# Reshaping a nanobody against Pcc1

Our target was the archaeal transcription factor Pcc1.

Target sequence: MNSDAEIRIDTPNAGIICKSIGVEGKRSIPRTEVNIDCSDDNLTIRISASDINALRAAINSYMRWINLVMELLEMV

Starting nanobody: QVQLQESGGGLVQAGESLRLSCAASGGIRGFNSMGWFRQAPGKEREFVASITWNGIAFYAMDFVKGRFTISRDNSKNTLYLQMNSLKPEDTAVYYCAATNESLTGITEDDYDYWGQGTQVTVSS

In silico complex, binder last:
């Protein structure tokens, strides 16, 4: 495991985002390990991947989902 | 014309903290992503941290491991990097970067605009 990154979001909506990501978190992304930590106002996703390309792909996947959830929360 | 100006660098002893700032001027309000890279003497420039306009932060886990916090103030068009528990290995020129084209800003190629850099030196 040579490529690691941490995604961190400080938001009062962390719980809602975590719930949304938790449903999708059962999905296995090849060559990666993902750990999601949630609190009342923080969400942290730690990603370990075998190479930088796998890391970018995993980050893009979570970014797309997180941005969708955050946009939906603004529509309310 | 977009200009990025870093500040807050300097000489500190190991274990101390520094806060870097990057003021953006002359351009578009709000970048999709802004980030920090660093370059030690004789090494390639490497990713440190980045943050999107809506507050999603990315960190290189290898060397920053909970010691650095990135933030931005969109109303002031300013990017920050809080660096705690500094180590001699953190000695480098720190560069601010910005882009309107990518939200996953973990490589140099993701960024269109660059500052001139600010020196951070950590003595043991």
């Amino acid at each position: 495991m040579n490529s690691d990154a941490e995604i961190r979001i400080d938001t009062p909506n962390a719980g809602i985002i975590c719930k949304s990501i938790g449903v999708e978190g059962k999905r296995s992304i090849p060559r990666t390990e993902v750990n999601i930590d949630c609190s009342d106002d923080n969400l942290t996703i730690r990603i370990s991947a075998s190479d930088i390309n796998a890391l970018r792909a995993a980050i893009n996947s979570y970014m797309r989902w997180i941005n969708l959830v955050m946009e939906l929360l603004e529509m309310v | 014309q977009v200009q990025l100006q870093e500040s807050g660098g300097g000489l500190v002893q190991a274990g101390e903290s520094l806060r870097l700032s990057c003021a953006a001027s002359g351009g578009i309000r709000g970048f999709n992503s802004m980030g920090w890279f660093r370059q030690a003497p004789g090494k390639e420039r490497e990713f440190v941290a980045s943050i999107t306009w809506n507050g999603i932060a990315f960190y290189a886990m290898d060397f920053v491991k909970g010691r650095f916090t990135i933030s931005r103030d969109n109303s002031k068009n300013t990017l920050y990097l809080q660096m705690n528990s500094l180590k001699p290995e953190d000695t480098a020129v720190y560069y601010c970067a910005a882009t309107n084209e990518s939200l996953t800003g973990i490589t140099e190629d993701d960024y269109d605009y660059w500052g001139q850099g600010t020196q951070v030196t950590v003595s043991s």

Every structure and binding effect described here was inferred by computation, and none was measured.

## CDR2 and the target's strand

The first variant, with residues numbered sequentially along each chain, carried Y59H/L103A/T107R. Given these mutations, it was expected to fall short of the starting design in binding Pcc1. In the binder, Tyr59 of CDR2 had paired its backbone with target Glu6 and leaned on target Arg8, while Leu103 and Thr107 of CDR3 had touched target Met63 and Arg56, respectively. The variant could not be placed reliably. Putting an arginine beside Arg56 may have caused repulsion, but any of the three mutations could have contributed.

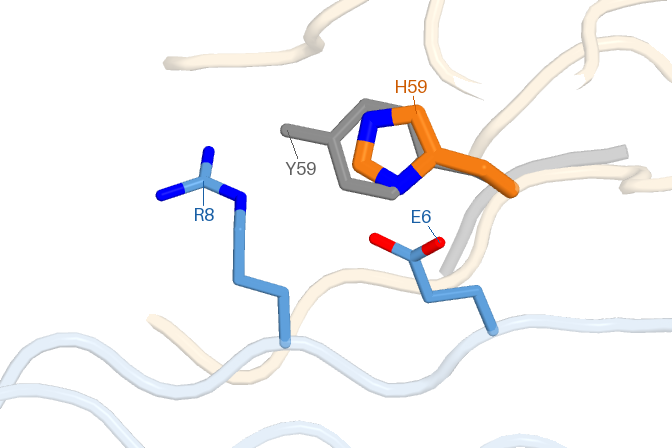
Y59H beside target Glu6 and Arg8, with the old side chain in gray, the new one in orange and target residues in blue. The close-ups each come from a single predicted structure, whose polar contacts are dashed; a bond that most other predictions lack is treated as absent in the text.

The binder with A57E, in CDR2, was a stronger predicted hit than the starting design. Alanine had made a backbone hydrogen bond with target Arg8. Glutamate kept it and also rested against that arginine. A longer, negative side chain plausibly suited this positive neighbor, even with target Asp10 nearby. This became the best design so far.

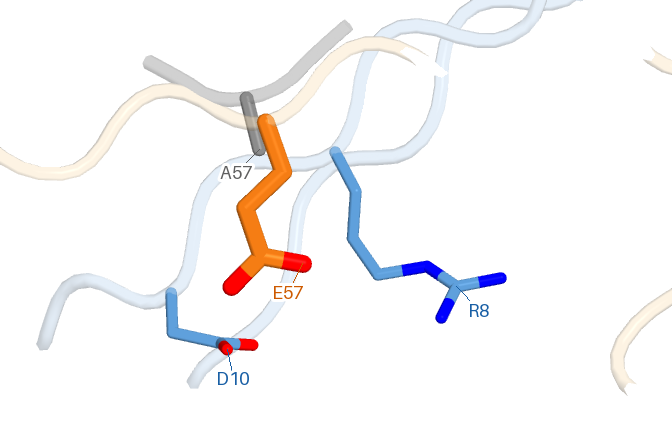
A57E with target Arg8 and Asp10.

What about the opposite charge? E57R was predicted to disfavor complex formation relative to the best design so far. Arginine preserved the backbone bond and formed a salt bridge with target Asp10, but gave up the packing against target Arg8. Apparently, suiting Arg8 mattered more than satisfying Asp10, a reminder that a new salt bridge need not improve a design. Glu57 stayed.

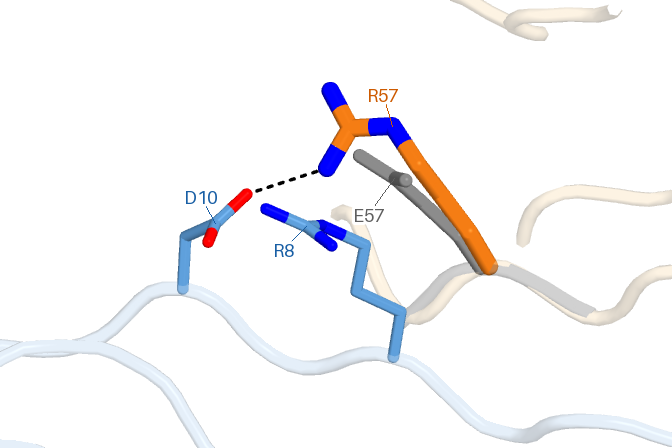
E57R with target Arg8 and Asp10.

## The hydrophobic patch between strand and helix

Modelling of F58H, one step along CDR2, placed it far below the best design so far. Phenylalanine had nestled against target Ile7, Ile59 and Met63, a nonpolar patch spanning strand and helix. With histidine, no convincing complex emerged. Because this mutation came alone, we could assign the loss to it: a polar ring was probably a poor partner for such a greasy surface.

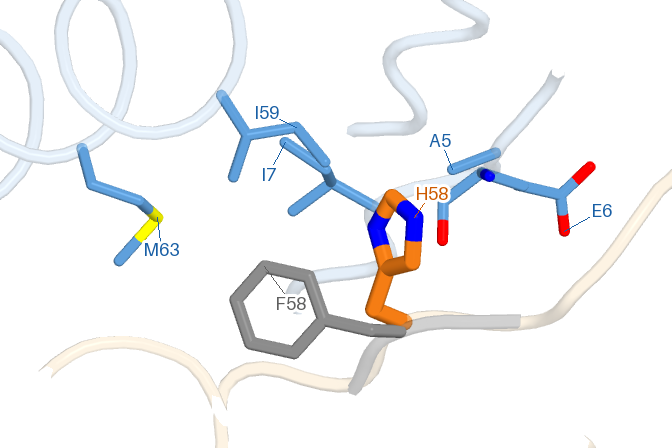
F58H laid onto the earlier design's pose, near target Ile7, Ile59 and Met63.

Given F58D/I106M, the next variant was expected to bind far less well than the best design so far. It replaced both the binder's Phe58 and its Ile106, a CDR3 residue that had lain against target Leu55, Arg56 and Ile59. There was no trustworthy arrangement from which to read new contacts. Burying a charged aspartate among nonpolar groups would be costly, although the flexible methionine may also have played a part.

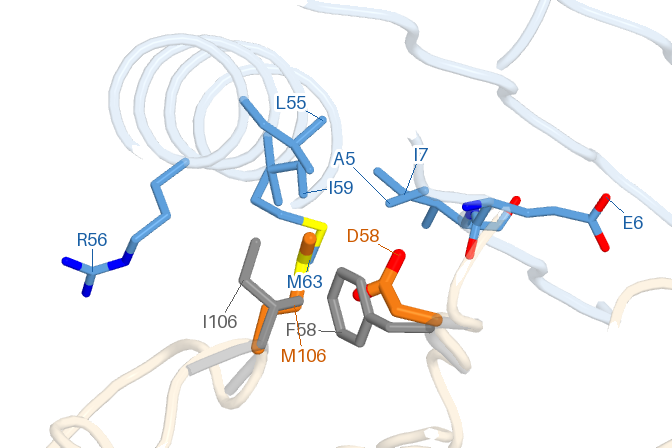
F58D/I106M superimposed on the earlier pose, with target Ile7, Leu55, Arg56, Ile59 and Met63.

## CDR3 on the helix, with its CDR2 partners

The binder with N54T/T107V came out as a stronger predicted hit than the best design so far. In CDR2, Asn54 had only grazed target Asn67 and Met70, and threonine made no lasting contact. In CDR3, valine touched target Ile52 and Arg56, just as Thr107 had. Exchanging a hydroxyl for a methyl preserved the shape and may have better suited the isoleucine and the arginine's carbon chain. Still, the contacts did not reveal which mutation helped. Both were carried forward alongside A57E.

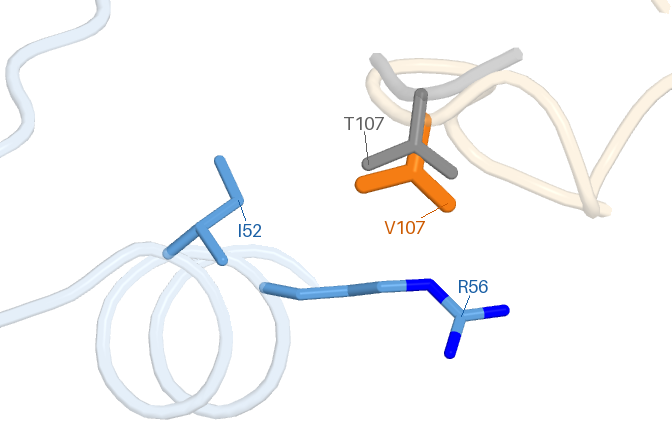
T107V beside target Ile52 and Arg56.

F58W/T104H/D110N was predicted to disfavor complex formation strongly compared with that updated design. The binder's Phe58 had covered the nonpolar patch, its Thr104 had touched target Ile59, and its Asp110, also in CDR3, had formed a salt bridge with target Arg56. The variant found no dependable position on Pcc1. Two larger side chains may have crowded the helix, while asparagine removed the bridging charge, and we could not separate those effects.

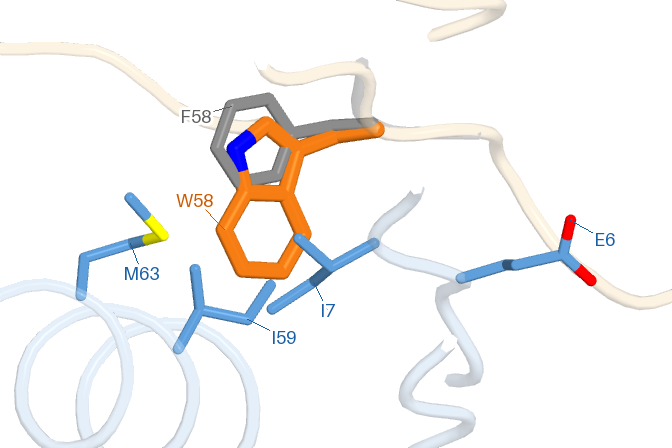
F58W laid onto the earlier pose, with target Glu6, Ile7, Ile59 and Met63.

The calculations put E57T/I106T far below the best design so far. The binder's Glu57 had been bonded through its backbone to target Arg8, and its Ile106 had sat against target Leu55, Arg56 and Ile59. The new contacts were uncertain. Threonine could in principle keep a backbone bond, so the likelier costs were the lost charge at 57, the smaller and more polar side chain at 106, or both.

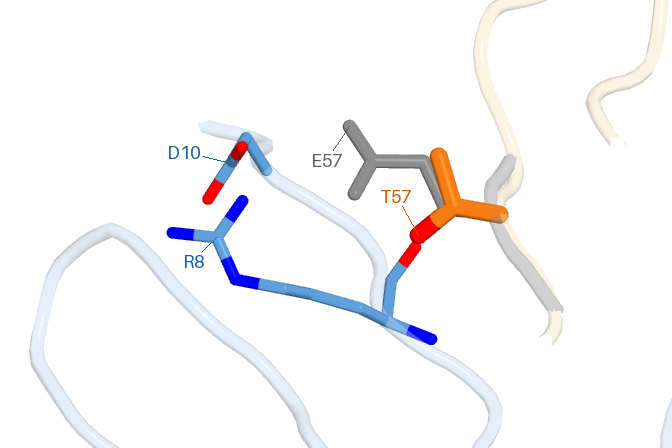
E57T superimposed on the earlier pose, beside target Arg8 and Asp10.

Given D110W alone, the variant was expected to fall far short of the best design so far in binding. The binder's aspartate had paired with target Arg56, whereas tryptophan offered a bulky, neutral ring, and the model settled on no reliable complex. This isolated position 110 as sensitive. Losing the salt bridge was the natural explanation, though the added bulk could also have mattered.

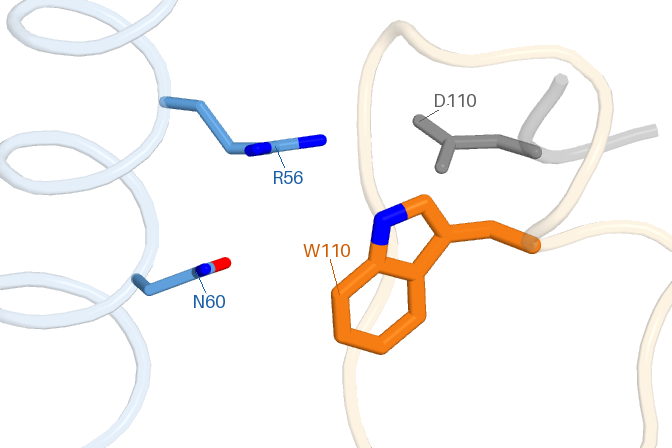
D110W with target Arg56 and Asn60.

The binder with E57D/I106L was a much weaker predicted hit than the best design so far. Neither the backbone bond from position 57 to target Arg8 nor the helix packing of position 106 could be confirmed, because the placement was too uncertain. Both mutations were conservative: aspartate kept the charge with less reach, and leucine kept the size with different branching. At one or both sites, then, shape seemed to matter beyond chemical class.

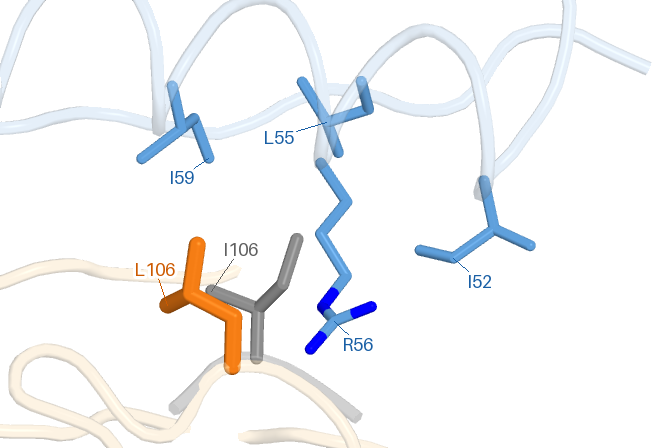
I106L laid onto the earlier pose, among target Ile52, Leu55, Arg56 and Ile59.

F58P/Y59I/T104V was computed to make complex formation far less favorable than for the best design so far. The binder's Phe58 and Thr104 had both touched target Ile59, while its Tyr59 had paired with target Glu6 and lain against Arg8. No credible binding geometry remained. Proline, with its constrained backbone and missing amide hydrogen, may have distorted the strand pairing on either side, but its effect was not tested apart from the other two.

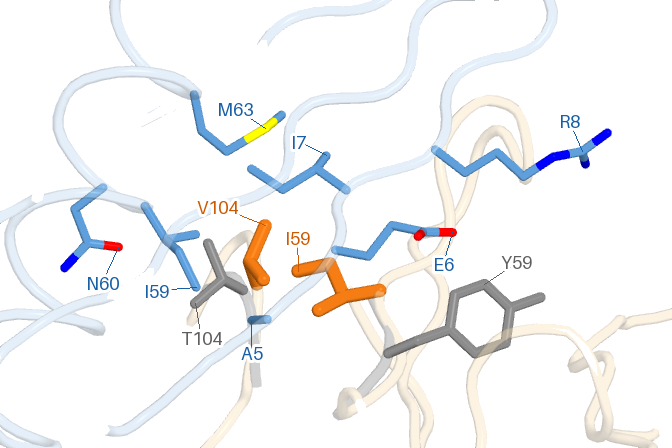
T104V and Y59I superimposed on the earlier pose, with target Glu6, Arg8, Ile59 and Asn60.

## Around the target's Met63 and Arg56

Modelling placed I56Y/T104L far below the best design so far. The binder's Ile56, in CDR2, had rested against target Ile9 and Met63, and its Thr104 against target Ile59. Both replacements were larger, so crowding was one plausible cause, although without a dependable complex we could not see where it might have arisen.

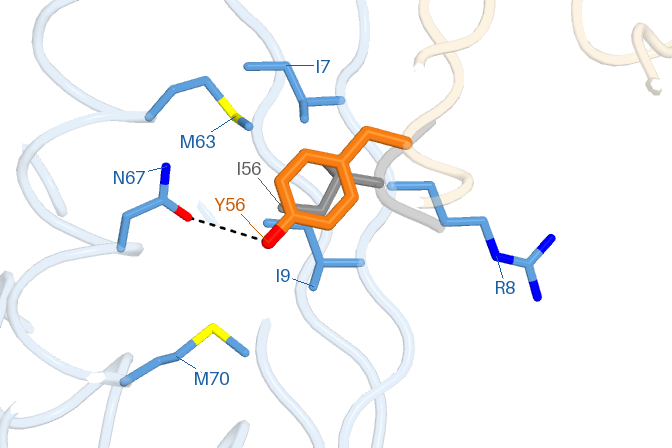
I56Y near target Ile9, Met63, Asn67 and Met70.

Given I56V/D110Y, binding was expected to be far weaker than for the best design so far. Valine trimmed a carbon from the side chain that had reached target Ile9 and Met63, and tyrosine removed the charge that had paired with target Arg56. The variant's position was unresolved. The earlier D110W result made position 110 a reasonable suspect, leaving it open whether valine alone would be tolerated.

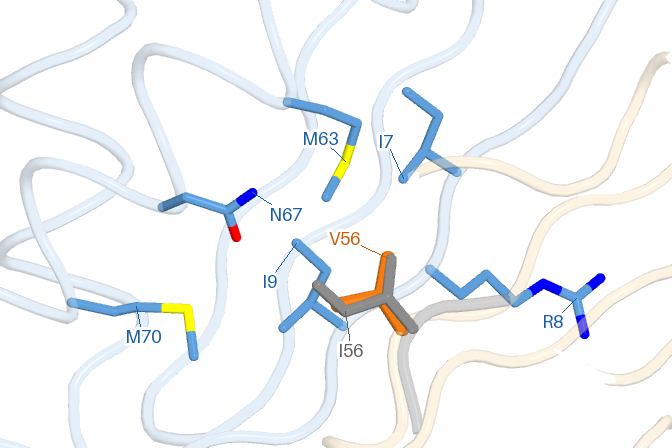
I56V near target Ile7, Ile9 and Met63.

The binder with I56T/D110T was a far weaker predicted hit than the best design so far. One threonine brought a hydroxyl to the nonpolar contact with target Ile9 and Met63, and the other could not supply a salt bridge to target Arg56. Again, no clear complex formed in the model. Every replacement of binder Asp110, small or large, had now accompanied a steep decline, which suggested that its charge mattered.

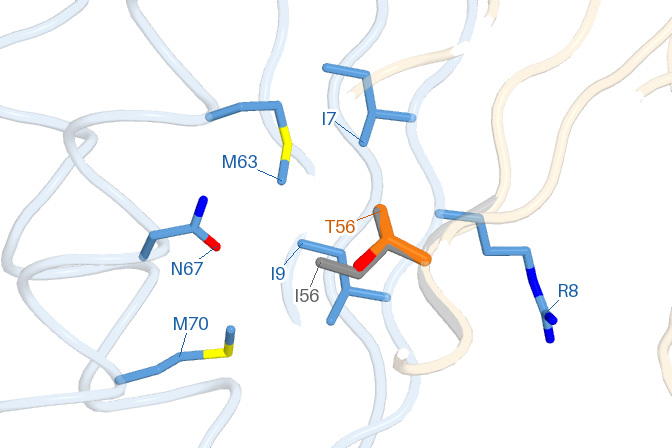
I56T laid onto the earlier pose, near target Ile9, Met63 and Met70.

## Along the helix from Ile52 to Asn67

Y59H/V107W was predicted to disfavor complex formation heavily relative to the best design so far. This time we could inspect the new contacts. Histidine kept tyrosine's backbone bond to target Glu6 and its contact with Arg8. Tryptophan retained valine's partners, target Ile52 and Arg56, and reached Ile59 too, while binder Asp109 gained a salt bridge with Arg56. However, binder Ile106 lost its packing against target Leu55 and Arg56. The large ring may have displaced its neighbor, though Y59H, present in both this and the first variant, could have shared the blame.

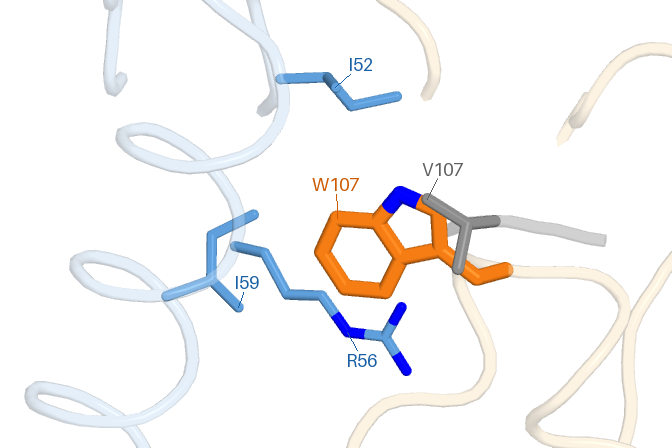
V107W with target Ile52, Arg56 and Ile59.

The calculations placed F58I/L103G/T104S above the best design so far. Isoleucine at 58 stayed nonpolar and kept target Ile59, while giving up Ile7 and Met63. Binder Leu103 had by then held no steady contact, and glycine just brushed target Asn60 and Met63. Serine at 104 kept threonine's contact with target Ile59, added Arg56, and made a backbone hydrogen bond to Asn60.

Elsewhere, binder Thr54 gained a hydrogen bond to target Asn67, Glu57 regained its packing against target Arg8, and Ile56 exchanged target Ile9 for Ile66. Three smaller side chains may have let the loops settle differently against the helix, but none could be credited individually. All three were kept.

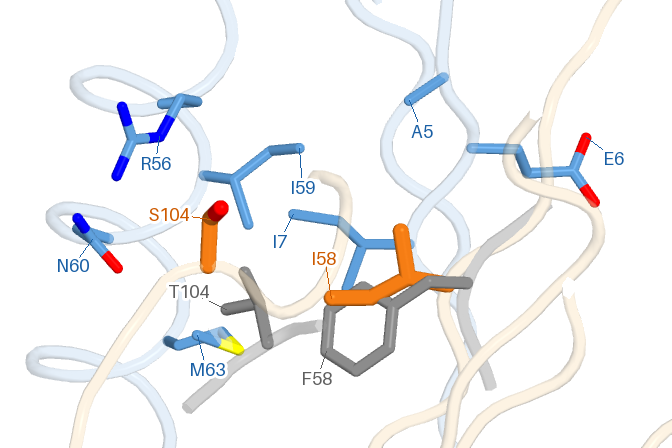
F58I and T104S with target Ile7, Arg56, Ile59, Asn60 and Met63.

## The whole interface

That variant was the overall best. It carried N54T/A57E/F58I/L103G/T104S/T107V, had a confidently modelled interface, and was predicted to bind far better than the start.

Final nanobody: QVQLQESGGGLVQAGESLRLSCAASGGIRGFNSMGWFRQAPGKEREFVASITWTGIEIYAMDFVKGRFTISRDNSKNTLYLQMNSLKPEDTAVYYCAATNESGSGIVEDDYDYWGQGTQVTVSS

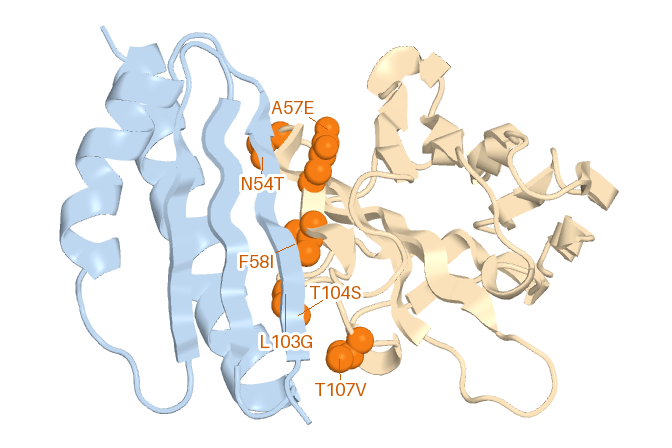
The final complex, with the target in pale blue, the binder in pale orange and side chains that differ from the start as orange spheres.

So what did Pcc1 want from a binder? Along its strand, the predictions favored backbone pairing, with binder Glu57, Tyr59 and framework Met61 bonded to target Arg8, Glu6 and Asp4, respectively. Glutamate was preferred over alanine or arginine at 57, and in the final model it also formed a salt bridge with Arg8.

Against the helix, they favored aliphatic side chains of moderate size: isoleucines at binder positions 56, 58 and 106, and valine at 107. These were accompanied by small residues at 103 and 104, a hydrogen-bonding threonine at 54, and a negative aspartate at 110 facing target Arg56.

The clearest things to avoid, from single mutations, were arginine at 57, histidine at 58 and tryptophan in place of Asp110. More tentatively, the combined mutations argued against any neutral residue at 110, charge or proline at 58, extra bulk at 56, 58, 104 or 107, and replacing Tyr59 or Ile106. Overall, the predictions favored a paired backbone, compact nonpolar packing and an acidic partner for each of the target's Arg8 and Arg56.